The target is a hemerythrin domain-containing protein from an unclassified Devosia.

Target sequence: MAKPSPPMGALHAAYQEMLAICDGLEALADALPGRVDAALCHRLIEGLEPSLKTLQTAEAARLFPLLLISDPDAVERRQKAQRADTAAAAEVSDALRALMRGEPRPSADALGYLLRAFFDSMRRHVATESEWLRLLALDPERIAN

Starting antibody Fv, with its heavy chain (HC) and light chain (LC) each numbered sequentially: VH: EVQLVESGGGLVQPGGSLRLSCAASGFTISSYWMSWVRQAPGKGLEWVATISRNGDNTYYLDSVKGRFTISRDSSKNTLYLQMNSLRAEDTAVYYCAPDSMLGFAYWGQGTLVTVSS VL: DIQMTQSPSSLSASVGDRVTITCKASQNIYQFLAWYQQKPGKAPKTLIYLATKLETGVPSRFSGSGSGTDFTLTISSLQPEDFATYFCLQYLETPYTFGQGTKVEIK

All structures and outcomes here are computed predictions, and none has been checked by experiment.

## Mutant 1: LC position 30

Problem: What does LC Tyr30 to Lys do to binding?

Solution: It is predicted to strengthen binding. In CDR-L1, the tyrosine hydrogen-bonds to target Asp37 and rests against Asp37 and Leu40. With lysine the pose shifts, and the new side chain lies along target Asp23, Glu26 and Ala27, forming salt bridges with Glu26 and Asp30. A positive charge probably suits this acidic stretch of helix. This mutant becomes the running best.

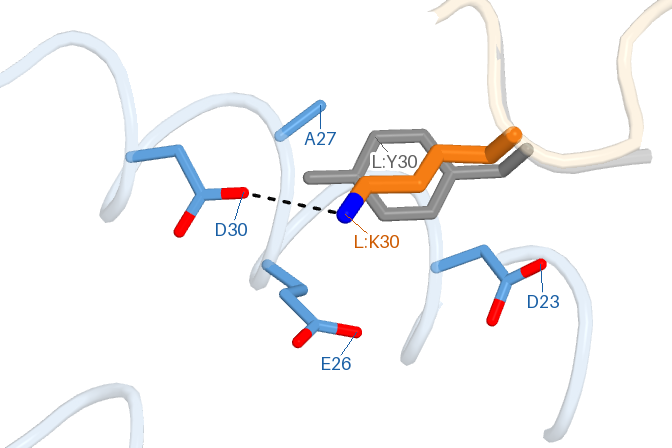
LC Tyr30 to Lys, with the earlier binder laid onto the new pose, the old side chain gray, the new one orange, and target Asp23, Glu26, Ala27 and Asp30 blue. In every panel, a dashed line is a polar contact in that particular model; the text counts only contacts that most of the models share.

## Mutant 2: HC position 59

Problem: Is HC Tyr59 to Asp likely to be harmful to binding?

Solution: Yes, it is predicted to be very harmful. This CDR-H2 tyrosine covers target Ala38 and Ala39 and hydrogen-bonds to His42. Aspartate makes no lasting contact, and the binder adopts a different pose. A short, charged side chain presumably cannot replace the ring's reach and packing surface. Tyrosine stays.

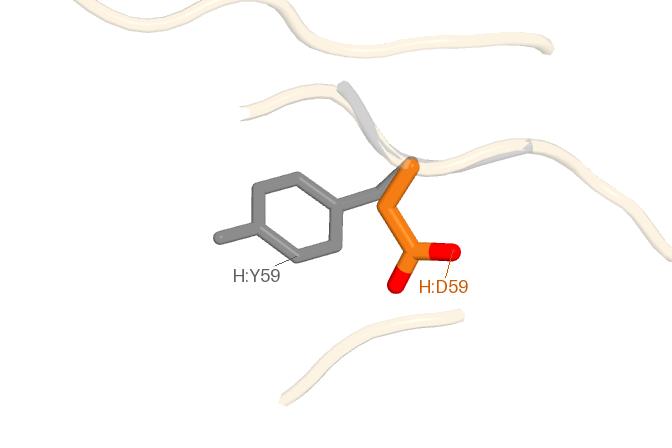
HC Tyr59 to Asp, with the earlier binder laid onto the new pose.

## Mutant 3: HC position 106

Problem: If I introduce HC Tyr106 to Ala, does binding go down?

Solution: No, predicted binding holds steady. Neither residue at this CDR-H3 position keeps contact with the target, which may be why the ring is dispensable. Elsewhere, HC Arg53 gains a hydrogen bond to the backbone of target Glu46, without evident benefit. The mutation is not carried forward.

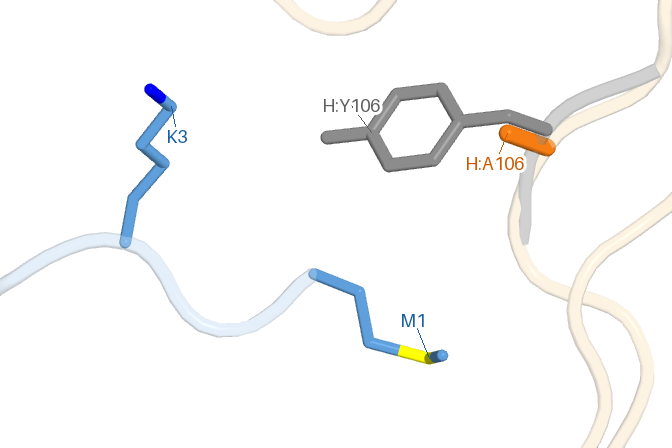
HC Tyr106 to Ala, with target Met1 and Lys3.

## Mutant 4: HC position 32

Problem: Should I expect HC Tyr32 to Gly to leave binding intact, or change it?

Solution: Expect it to leave binding intact. This CDR-H1 tyrosine has no persistent contact with the target, and neither does glycine, so removing the side chain appears to cost the interface little. The running best is unchanged.

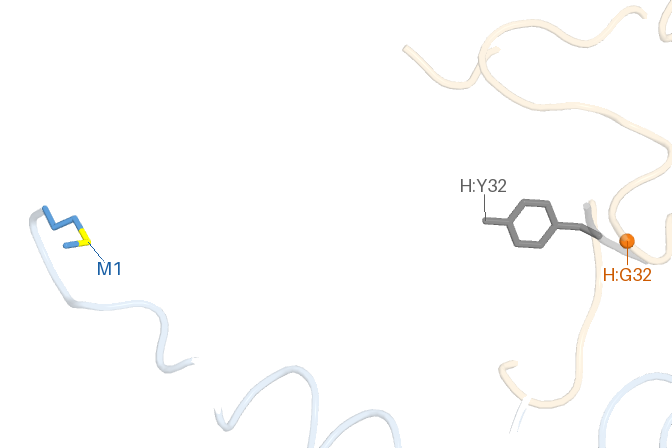
HC Tyr32 to Gly, with target Met1.

## Mutant 5: HC position 33

Problem: Would the HC Trp33 to His mutant bind better or worse than the running best?

Solution: Far worse, according to the prediction. The CDR-H1 tryptophan lies against target His42, Arg43 and Glu46 and hydrogen-bonds to Glu46. Histidine only grazes Glu46, and the pose changes. Its smaller, more polar ring seems unable to cover this part of the helix. The mutation is dropped.

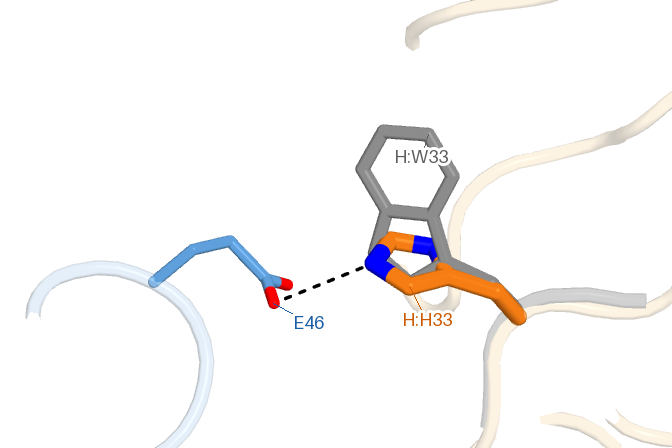
HC Trp33 to His, with target Glu46 and the earlier binder laid onto the new pose.

## Mutant 6: HC position 33

Problem: What consequence does HC Trp33 to Phe have for binding?

Solution: Predicted binding becomes stronger. Phenylalanine gives up the hydrogen bond to target Glu46 but preserves the packing against His42, Arg43 and Glu46. Nearby, HC Ser52 gains a hydrogen bond to that glutamate, while HC Arg53 trades its salt bridge with it for a hydrogen bond to its backbone and contact with target Pro50.

This suggests that a broad, nonpolar ring matters more here than a hydrogen bond, which a neighbor can supply. The mutation joins LC Lys30 in the running best.

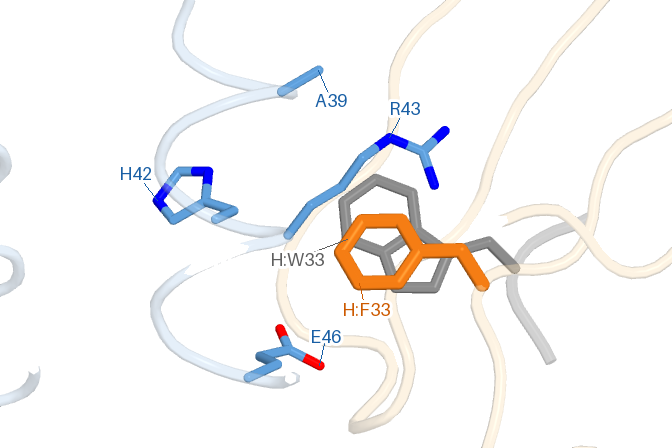
HC Trp33 to Phe, with target Ala39, His42, Arg43 and Glu46.

## Mutant 7: LC position 32

Problem: What does LC Phe32 to Lys do to binding?

Solution: It greatly weakens modelled binding. The CDR-L1 phenylalanine sits over target Asp23, Gly24 and Ala27, whereas lysine merely brushes Ala20. Some HC contacts are lost too. Glycine and alanine likely leave a flat patch that suits a ring better than a flexible, charged chain, despite the acidic residues nearby. Phenylalanine stays.

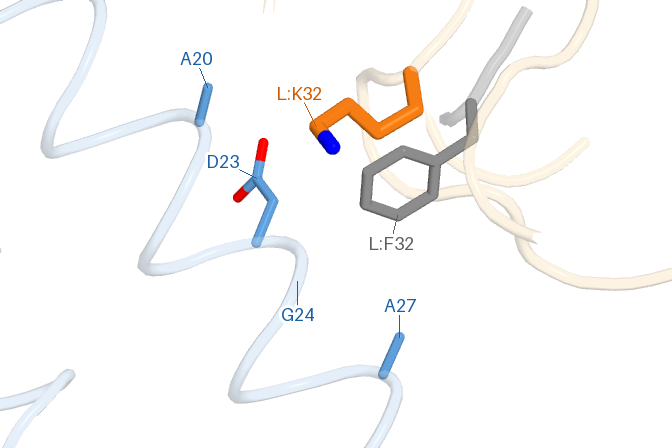
LC Phe32 to Lys, with target Ala20, Asp23, Gly24 and Ala27.

## Mutant 8: HC position 32

Problem: Is HC Tyr32 to Glu likely to be harmful to binding?

Solution: Yes, it is predicted to be harmful. Glutamate reaches target Met1, where tyrosine has no stable contact, and the LC gains some packing. However, HC Phe33, Arg53 and Met101 lose touch with target His42, Pro50 and Leu40, respectively. Since glycine is tolerated here in the earlier running best, the cost may come from adding glutamate more than from losing the ring. The mutation is set aside.

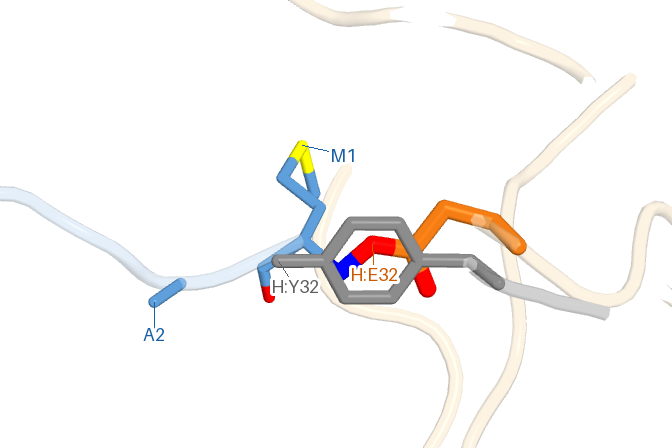
HC Tyr32 to Glu, with target Met1 and Ala2.

## Mutant 9: HC position 100

Problem: If I introduce HC Ser100 to His, does binding go down?

Solution: Yes, predicted binding drops. The CDR-H3 serine has only a glancing contact with target Arg43, while histidine hydrogen-bonds to it through its own backbone. Despite this and some LC gains, HC Met101, HC Leu102 and LC Tyr96 lose their packing against target Leu40, Ala20 and Arg43, respectively. The bulkier residue may unsettle its neighbors. Serine is retained.

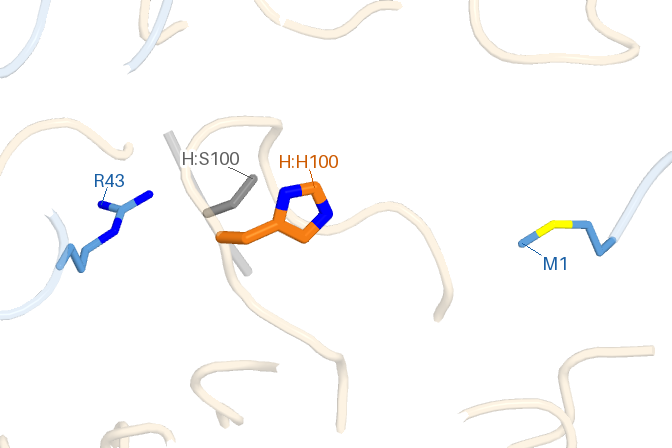
HC Ser100 to His, with target Met1 and Arg43.

## Mutant 10: HC position 59

Problem: Should I expect HC Tyr59 to Asn to leave binding intact, or change it?

Solution: Expect a large change for the worse. Asparagine scarcely reaches target Ala39, forfeiting the tyrosine's packing against Ala38 and Ala39 and its hydrogen bond to His42. Neighboring CDR-H2 contacts also rearrange. Neutral asparagine and charged aspartate both fare badly, which points to the missing tyrosine, more than charge, as the cause. The running best stands.

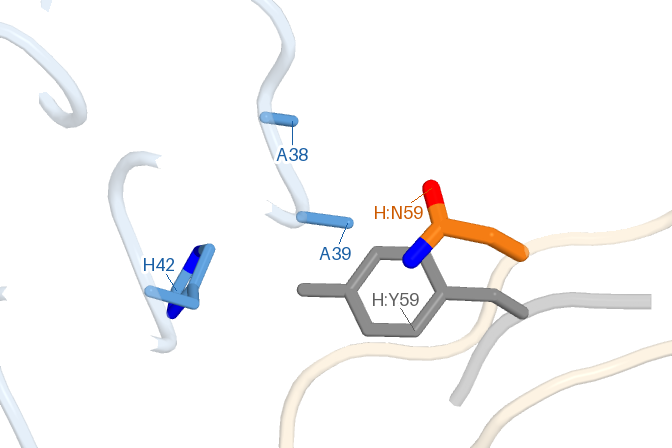
HC Tyr59 to Asn, with target Ala38, Ala39 and His42.

## Mutant 11: HC position 57

Problem: Would the HC Asn57 to Phe mutant bind better or worse than the running best?

Solution: Neither; computed binding is about the same. Both residues at this CDR-H2 position lean on target His42, so the larger ring finds no new partner. HC Asn54 loses its backbone hydrogen bond to target Glu46, with no clear net cost. Asparagine stays.

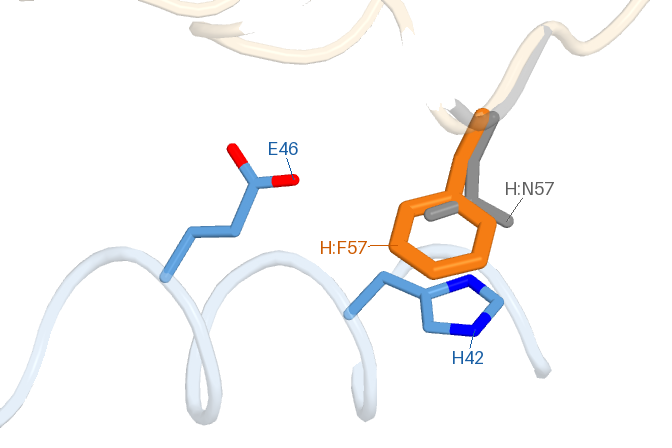
HC Asn57 to Phe, with target His42 and Glu46.

## Mutant 12: HC position 53

Problem: What consequence does HC Arg53 to Pro have for binding?

Solution: Binding is predicted to become weaker. This CDR-H2 arginine rests against target Glu46 and Pro50, hydrogen-bonds to Glu46 through its own backbone, and also bonds to the glutamate's backbone. Proline keeps only the packing against Glu46.

HC Ser52 and Asn54 also lose their hydrogen bonds to that residue, and HC Asp99 loses its salt bridge with target Arg43, although new backbone bonds to Arg43 appear. Proline is rigid and lacks a backbone NH, so it probably disrupts the loop's hold on the glutamate. The mutation is not kept.

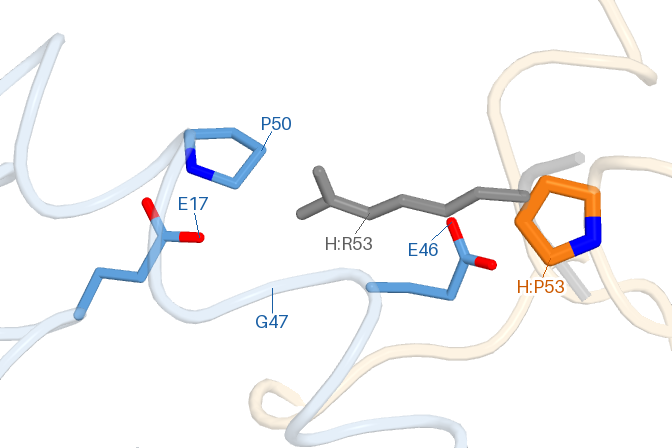
HC Arg53 to Pro, with target Glu17, Glu46, Gly47 and Pro50.

## Mutant 13: HC position 33

Problem: What does HC Phe33 to Leu do to binding?

Solution: It sharply weakens predicted binding. Phenylalanine spans target His42, Arg43 and Glu46, but leucine meets only Arg43. The hydrogen bonds from HC Ser52 and Asn54 to target Glu46 also disappear. Together with the histidine result, this suggests that the position needs a large, flat surface, and that neither a nonpolar chain nor a small ring suffices. Phenylalanine remains.

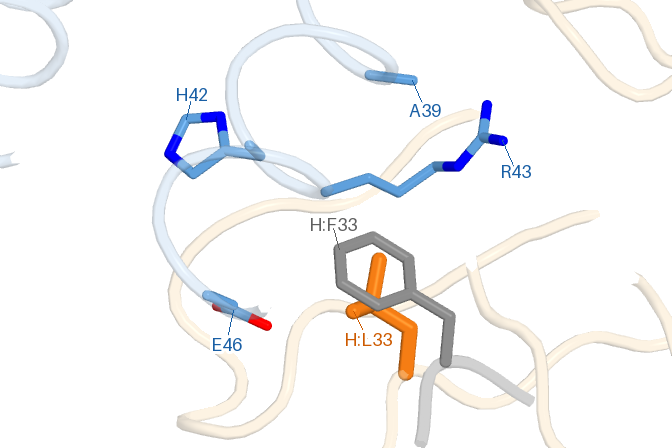
HC Phe33 to Leu, with target Ala39, His42, Arg43 and Glu46.

## Mutant 14: HC position 54

Problem: Is HC Asn54 to Arg likely to be harmful to binding?

Solution: No, it is predicted to be neutral. The CDR-H2 asparagine hydrogen-bonds through its backbone to target Glu46, whereas arginine lies against that glutamate without forming a salt bridge. HC Asp56 also brings a like charge close to it. The gains and losses may roughly cancel, and the mutation is not adopted.

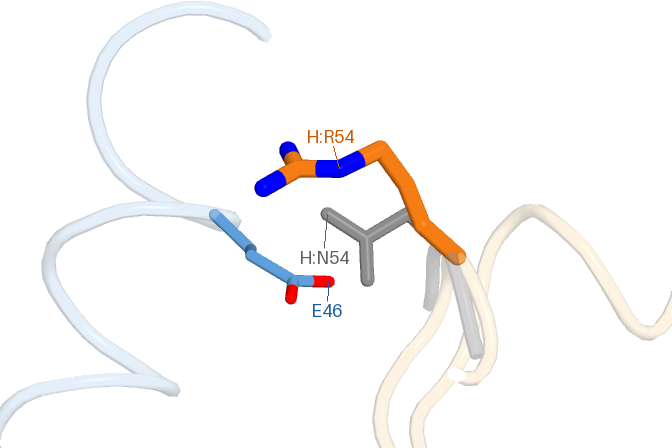
HC Asn54 to Arg, with target Glu46.

## What this target wants from a binder

The overall best design carries LC Tyr30 to Lys and HC Trp33 to Phe, and is predicted to bind far better than the starting antibody.

Final sequence: VH: EVQLVESGGGLVQPGGSLRLSCAASGFTISSYFMSWVRQAPGKGLEWVATISRNGDNTYYLDSVKGRFTISRDSSKNTLYLQMNSLRAEDTAVYYCAPDSMLGFAYWGQGTLVTVSS VL: DIQMTQSPSSLSASVGDRVTITCKASQNIKQFLAWYQQKPGKAPKTLIYLATKLETGVPSRFSGSGSGTDFTLTISSLQPEDFATYFCLQYLETPYTFGQGTKVEIK

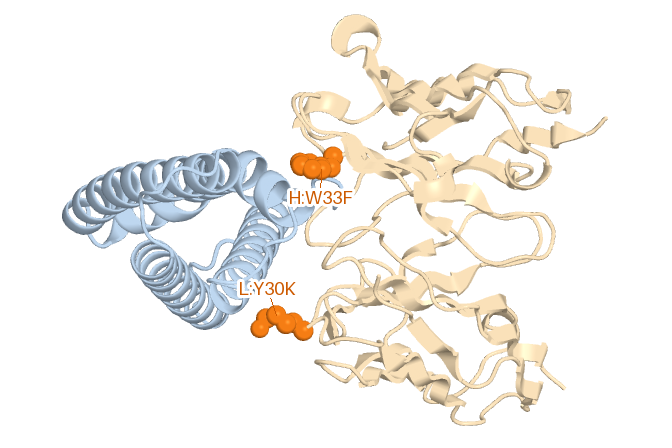
The final complex, with the target pale blue, the binder pale orange, and LC Lys30 and HC Phe33 as orange spheres.

The predictions favor three aromatic anchors: HC Phe33 against target His42, Arg43 and Glu46; HC Tyr59 over target Ala38 and Ala39, with a hydrogen bond to His42; and LC Phe32 across target Asp23, Gly24 and Ala27. At HC position 33, phenylalanine does best of the residues tried, followed by tryptophan.

Around these anchors, they favor a positive side chain at LC position 30, facing target Asp30, and an HC loop at positions 52 to 54 that can hydrogen-bond to target Glu46. The modelled interface also pairs HC Asp99 with target Arg43 and sets HC Met101 against target Ala20, Ile21, Leu40 and Arg43, though no mutant tests these two binder positions directly.

The predictions argue against smaller or nonaromatic residues at the anchors, and against HC Pro53, His100 and Glu32. HC positions 54, 57 and 106 tolerate the replacements tried but gain nothing from them. A new contact appears to be a poor trade when it comes at the expense of established packing nearby.